The target is an anti-sigma factor antagonist from Acidobacteriota.

Target sequence: MNDPQPLKLEIDVDPDGAIVRCRGKLTSVASGTFHTEVKRLIPQTARITIDLTDVTFMDSMGLGTIATLYVSAKTAGCQLQLINLSPRVRELFSVTHLLSLFEPCGESNIPIP

Starting minibinder sequence: SERARRLREILREAAEIFERILELERRLGGEEAMSPEELERLAEYMRERIREVREALRRAERQ

Structure prediction before any mutation:
């Protein structure tokens, strides 16, 4: 039986880097596919931007998966950043004090209230 | 070496990040957050990342 896929990814690569547009829920069901797809981009570009505009829910597994990708990217010299966090997702990063890890230095693509 | 120094900092940062995520999980109240199976899978992802950085560090320290 094929489980419904709760997260959809649209990936665009351009001269400035890669953008991963996410829609749905970033939880344990989606984490493996999300991890695989983003990790594959790390050796291909100097910057990966994850667009969370349409991510409606994230739990600790989703947060942890993004954190493991941050470590992989930094080890390879690839910048990983997040943009367009929903209020719920932003709260998770805020209460764990992880939000600053993903902000561009001084020029943010992530709206900060 | 410079590479080993950078990898040591990455390893330290990773440990701090993962600790913060586990603390969030404890505040979410166990059963209302992640199942034991999901938590174990997250822990395995984290251990694998730490192992990879440690292996890279060992190579850098030999050079």
């Amino acid at each position: 039986m094929n489980d419904p896929q709760p997260l959809k990814l649209e990936i665009d690569v351009d001269p400035d880097g890669a953008i991963v547009r996410c829609r749905g829920k970033l939880t344990s069901v989606a984490s493996g596919t999300f991890h695989t797809e983003v990790k594959r981009l790390i050796p291909q570009t100097a910057r990966i931007t994850i667009d969370l505009t349409d991510v409606t829910f994230m739990d600790s597994m989703g947060l942890g998966t993004i954190a493991t990708l941050y470590v992989s990217a930094k080890t390879a010299g690839c910048q990983l950043q997040l943009i367009n966090l929903s209020p719920r997702v932003r709260e998770l990063f805020s209460v764990t004090h992880l939000l600053s890890l993903f902000e561009p230095c001084g020029e943010s693509n992530i709206p900060i209230p | 070496s410079e590479r080993a120094r950078r990898l040591r900092e990455i390893l330290r940062e990773a440990a701090e990040i993962f600790e913060r995520i586990l603390e969030l999980e404890r505040r979410l109240g166990g059963e209302e957050a992640m199942s034991p199976e999901e938590l174990e899978r997250l822990a395995e992802y984290m251990r694998e990342r730490i192992r990879e950085v440690r292996e890279a560090l060992r190579r850098a320290e030999r050079q």

All structures and binding effects here are computed predictions, untested by experiment.

The first mutation, Arg20Met, replaces an arginine in the binder's first helix that only grazes target Thr96, His97 and Leu98. Once it is introduced, the predicted interaction weakens sharply. The mutant cannot be placed reliably on the target, and such faint original contacts do not explain the loss.

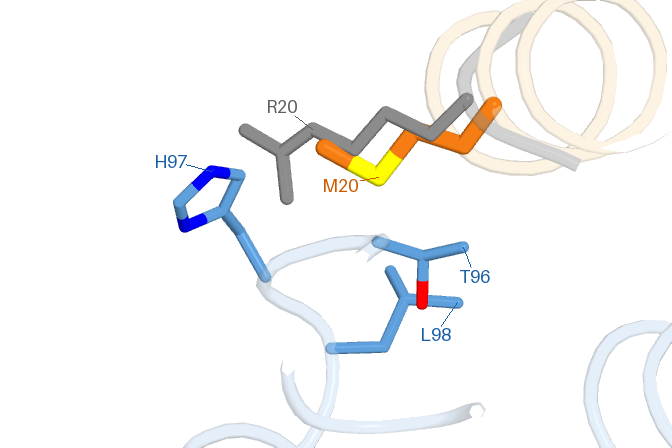
Arg20Met overlaid on the parent's pose, with the old side chain gray, the new one orange, and target Thr96, His97 and Leu98 blue. Throughout, dashed lines are the polar contacts of just the one model drawn; the text counts only contacts that most of the models share.

Met34Phe changes a binder loop residue that rests against target Met61. Relative to the parent sequence, the best design so far, it greatly reduces predicted binding. No dependable bound arrangement emerges, perhaps because a rigid ring fits less readily than flexible methionine.

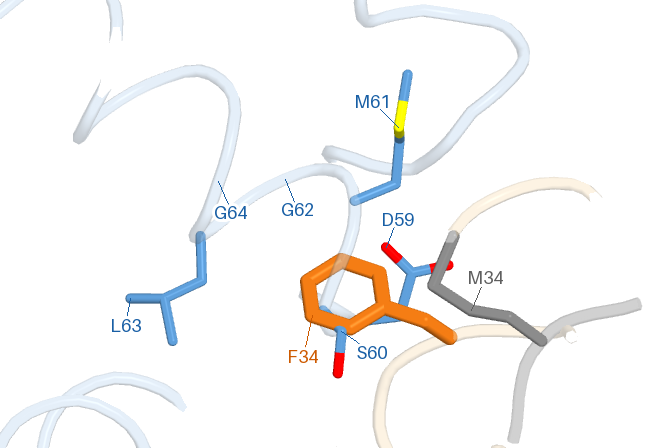
Met34Phe overlaid on the parent's pose, near target Ser60 and Met61.

In the binder's second helix, Leu42Phe enlarges a side chain lying against target Met61 and Gly64. It renders the binder neither more nor less potent in predicted binding. The ring keeps both contacts and reaches target Thr68, but binder Phe18 loses its packing there, so gains and losses may cancel. Leucine stays.

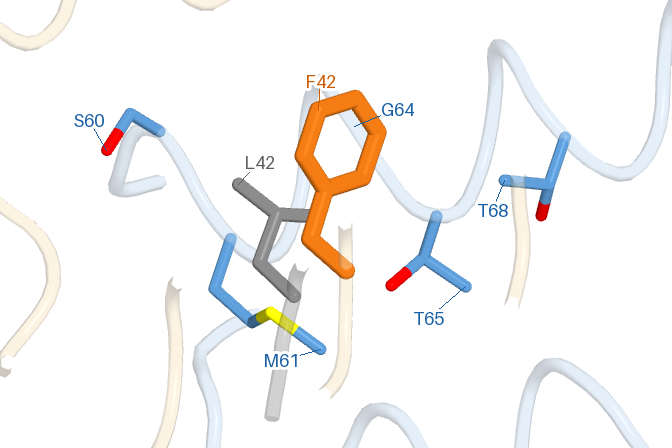
Leu42Phe beside target Met61, Gly64 and Thr68.

Arg41Leu replaces a second-helix arginine that hydrogen-bonds to the backbone of target Ser28. Predicted binding deteriorates severely versus the parent sequence. The mutant's placement is uncertain, but leucine's side chain cannot donate that hydrogen bond, a plausible cause.

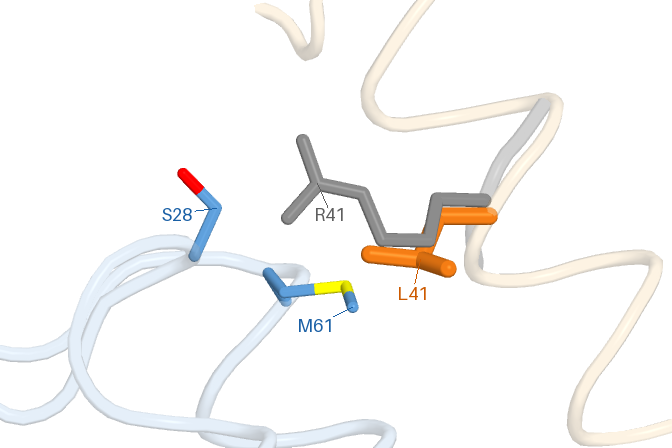
Arg41Leu overlaid on the parent's pose, near target Ser28 and Met61.

Leu7Ala shortens a first-helix residue that just brushes target Thr75. With alanine in place, the modeled interaction becomes far weaker, and no convincing complex results. The original contact hardly accounts for this; leucine may instead support the binder's own fold.

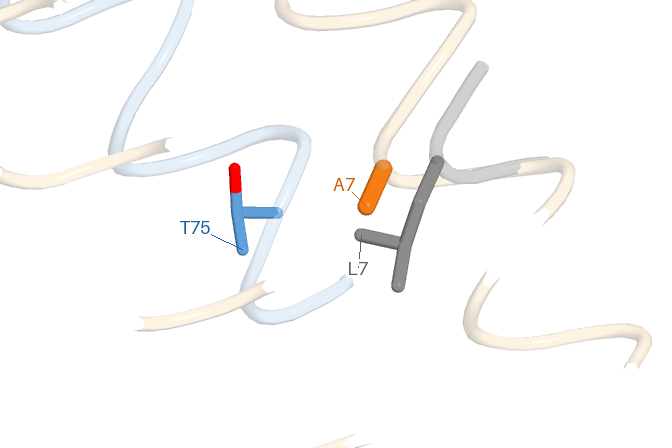
Leu7Ala near target Thr75.

Tyr45Lys alters a second-helix residue in light contact with target Gly32, Met61 and Thr68. Its effect on predicted binding is a large reduction. The new contacts cannot be assigned with confidence, though a positive charge may be poorly accommodated against this uncharged patch.

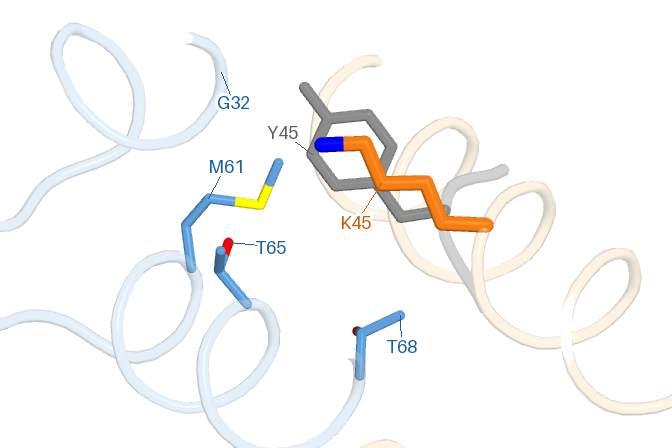
Tyr45Lys near target Gly32, Met61, Thr65 and Thr68.

Ile17Asp changes a first-helix residue nestled against target Tyr70, Leu98 and Leu101. It leaves the binder with far lower predicted affinity and no well-defined position on the target. Burying a carboxylate among these hydrophobic groups would probably strip it of water without compensation. The starting design remains the parent sequence.

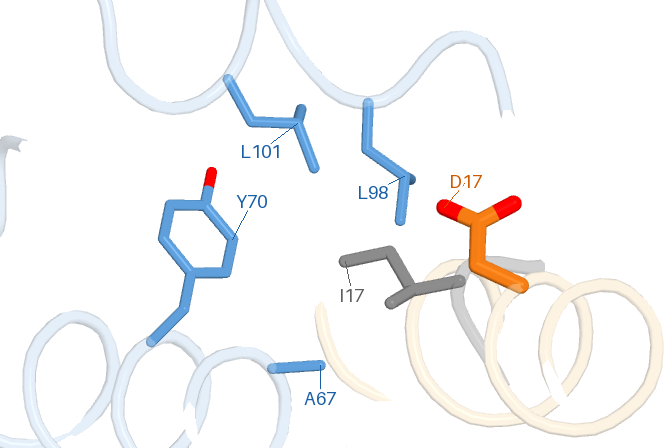
Ile17Asp overlaid on the parent's pose, near target Tyr70, Leu98 and Leu101.

Arg49Gln replaces a second-helix arginine that hydrogen-bonds to target Ser72 and lies near target Lys39, which is also positive. Predicted binding improves over the parent sequence. Glutamine hydrogen-bonds to Lys39 and packs against target Thr68 and Ser72. Relief of charge repulsion is a likely reason, and this mutant becomes the parent sequence.

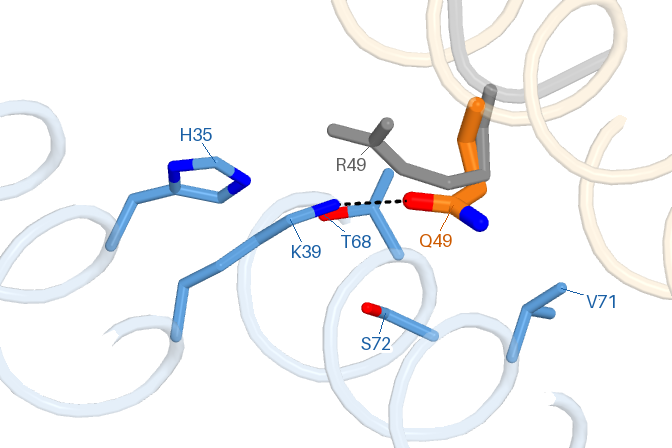
Arg49Gln beside target Lys39, Thr68 and Ser72.

Gln49Glu puts a negative charge on that same side chain, which touches target Lys39, Thr68 and Ser72. Once it is introduced, the predicted interaction persists at about the same strength. Glutamate forms a salt bridge with Lys39 and a hydrogen bond to Ser72, while binder Phe18 loses its packing. That loss, or the cost of desolvating a charge, may offset the bridge. Glutamine is retained.

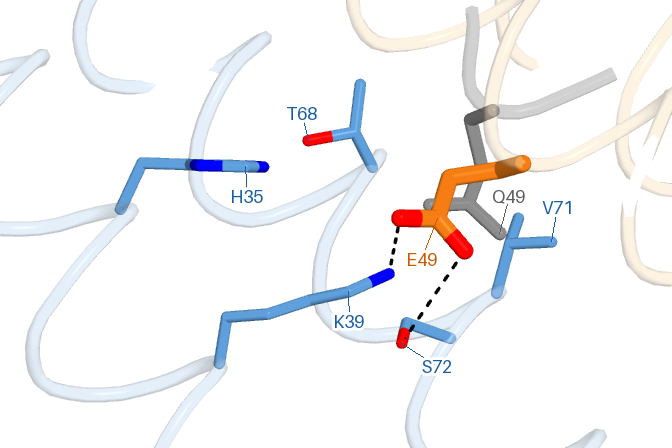
Gln49Glu beside target Lys39 and Ser72.

Glu13Arg reverses the charge of a first-helix residue that packs against and hydrogen-bonds to target Tyr70 and forms a salt bridge with target Lys74. Relative to the parent sequence, it reduces predicted binding. Arginine gives up these interactions and merely skims target Leu101, suggesting that the site prefers an acidic partner.

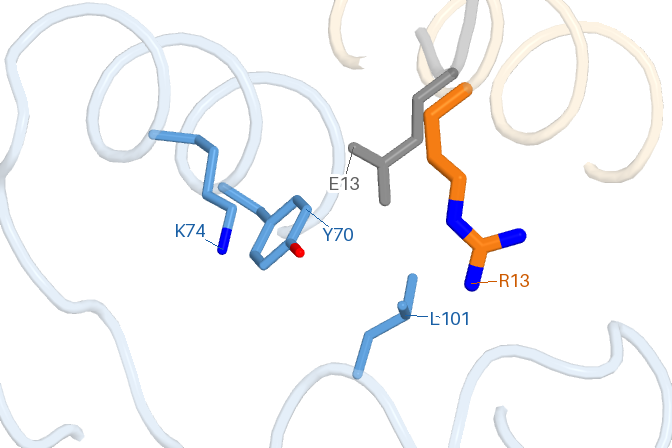
Glu13Arg near target Tyr70, Lys74 and Leu101.

Gln49Ala trims to a methyl group the side chain that contacts target Lys39, Thr68 and Ser72. It renders the binder far more potent in predicted binding. Alanine sits against target Val71, and binder Met46 now reaches Thr68. A small, helix-favoring residue may allow a snugger fit that is worth more than the lost hydrogen bond. This mutant becomes the parent sequence.

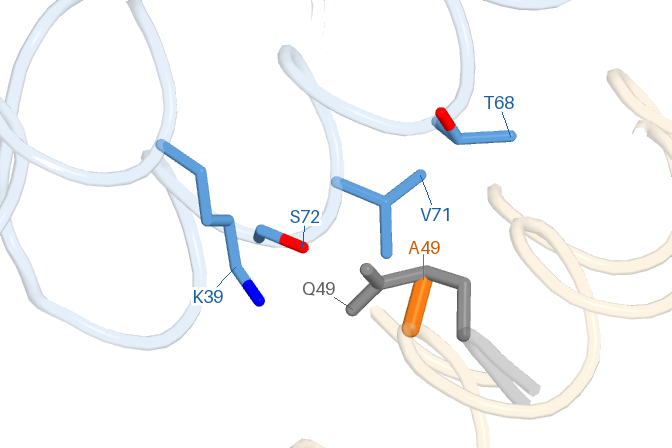
Gln49Ala beside target Lys39, Thr68, Val71 and Ser72.

Met34Phe is now made in the Ala49 background, where the loop methionine touches target Ser60 and Met61. Predicted binding deteriorates versus the parent sequence. Phenylalanine keeps both contacts, but among other shifts, binder Phe18 loses its packing against target Ala67, Thr68 and Val71. The bulkier ring may disturb how the binder sits.

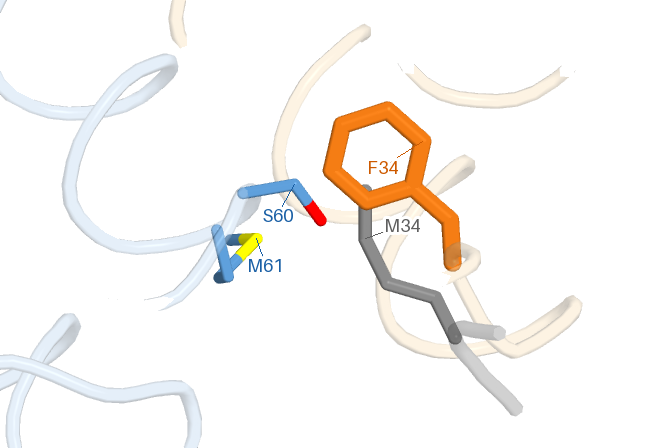
Met34Phe beside target Ser60 and Met61.

Arg59Glu reverses a charge near the end of the second helix, where arginine has no lasting contact with the target. With this mutation, the modeled interaction stays much the same. Glutamate finds no steady partner either, probably being too far from the interface, and is not adopted.

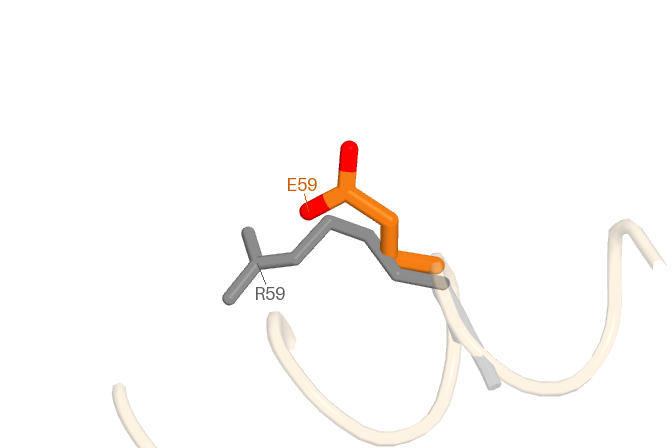
Arg59Glu, with no target residue near enough to show.

Ala33Gly removes the methyl group from a loop residue that makes no consistent target contact. It does essentially nothing to predicted binding. Glycine is likewise unengaged, and any added flexibility appears tolerated. The parent sequence keeps alanine.

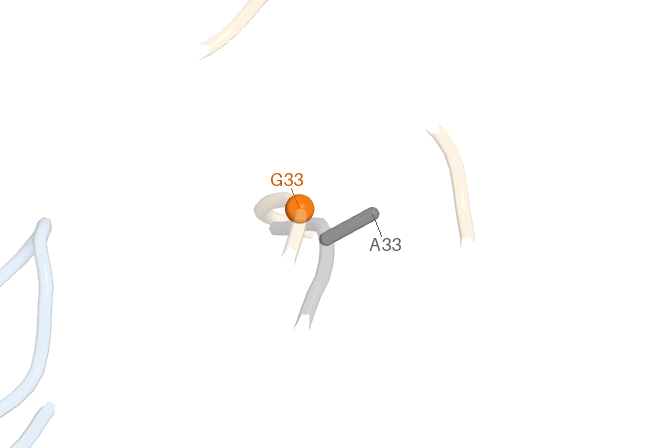
Ala33Gly, with no target residue within drawing range.

Tyr45Met replaces the second-helix ring, which in the current parent sequence lies against target His35, Met61 and Thr68. It leaves the binder's predicted affinity about the same and is not carried forward. Methionine packs against target His35, Thr65 and Thr68. Taken with the earlier lysine mutant, this suggests that uncharged bulk matters more here than aromaticity.

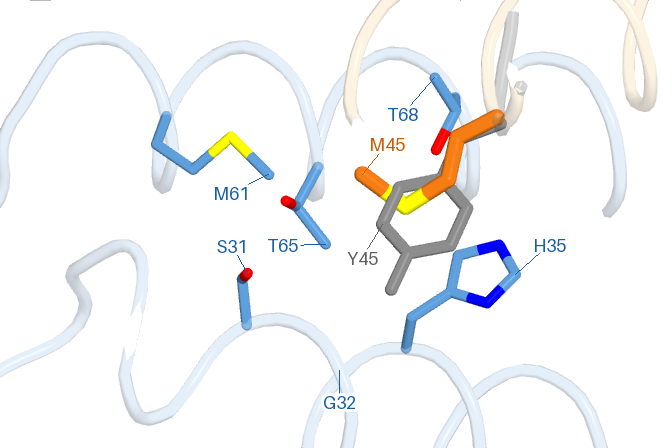
Tyr45Met among target His35, Met61, Thr65 and Thr68.

Glu52Asp shortens a second-helix side chain that forms a salt bridge with target Lys39 and a hydrogen bond to target Ser72. Predicted binding declines versus the parent sequence. Aspartate preserves the bridge but loses the hydrogen bond, so reach seems to matter as well as charge.

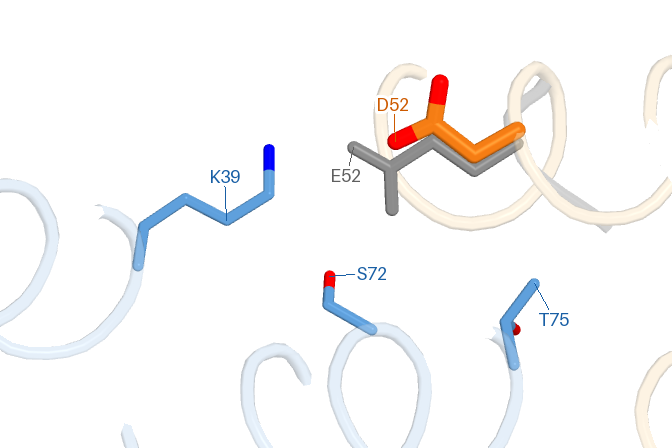
Glu52Asp near target Lys39, Ser72 and Thr75.

Glu13Lys substitutes an amine for the binder carboxylate that engages target Tyr70 and Lys74. Once it is introduced, the predicted interaction weakens. Lysine lies against target Leu101 instead, and binder Ile17 and Phe18 lose some packing. As with arginine, a positive side chain apparently cannot replace glutamate's polar interactions.

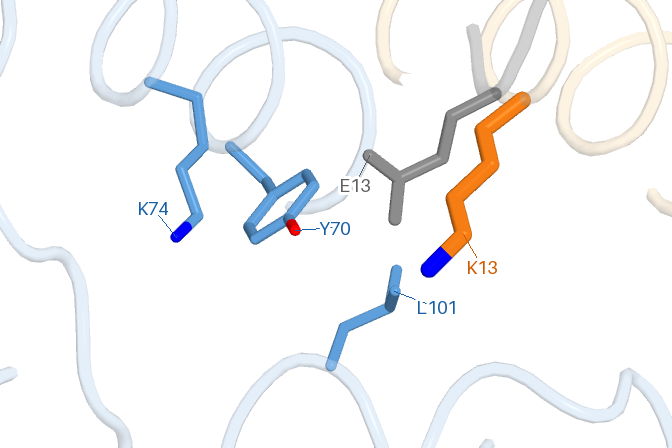
Glu13Lys near target Tyr70, Lys74 and Leu101.

Ile17Thr places a smaller, more polar residue where the binder meets target Tyr70, Leu98 and Leu101. Its effect is to reduce predicted binding. Threonine holds only the Leu98 contact, and binder Glu13 loses its hydrogen bond to Tyr70. Like the aspartate mutant, it points to a need for hydrophobic bulk here.

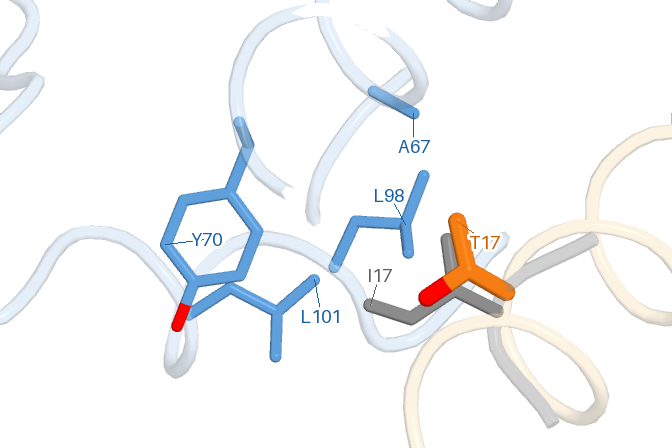
Ile17Thr among target Ala67, Tyr70, Leu98 and Leu101.

Glu52Asn puts a shorter, neutral amide in place of the binder glutamate linking target Lys39 and Ser72. It renders the binder less potent in predicted binding. Asparagine loses both interactions and scarcely reaches target Thr75, while binder Phe18 loses its packing. Both mutations at this position suggest that glutamate's length helps it span its partners.

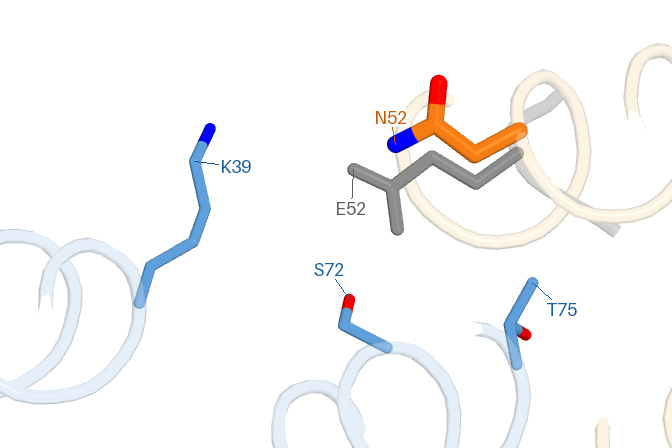
Glu52Asn near target Lys39, Ser72 and Thr75.

The best design overall differs from the start only by Arg49Ala, reached by way of glutamine, and is predicted to bind far better, with a confidently modeled interface.

Final sequence: SERARRLREILREAAEIFERILELERRLGGEEAMSPEELERLAEYMREAIREVREALRRAERQ

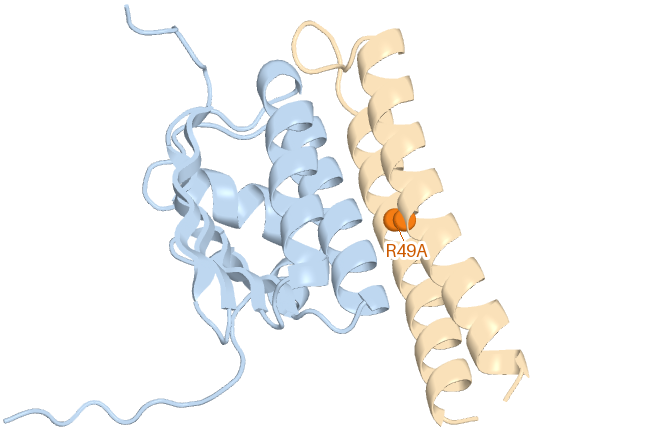
The final complex, with the target pale blue, the binder pale orange and the Arg49Ala side chain as orange spheres.

The predictions favor a hydrophobic center with well-placed polar partners around it. On the binder's first helix, Ile17, Phe18 and Ile21 cover a surface that includes target Leu63, Tyr70, Val71, Leu98 and Leu101. Binder Met34, Leu42 and Tyr45 gather around target Met61, with phenylalanine tolerated at 42 and methionine at 45. At binder position 49, facing target Val71, small nonpolar alanine is preferred to the longer polar residues tried. The favored polar partners are glutamate at 13 for target Tyr70 and Lys74, arginine at 41 for the backbone of target Ser28, and glutamate at 52 for target Lys39 and Ser72.

The predictions disfavor positive charge at binder positions 13, 45 and 49, small polar residues at 17, phenylalanine at 34 and shorter side chains at 52. They also favor keeping binder Leu7 and Arg20, whose light contacts in the starting design give little warning of how sensitive they are to mutation.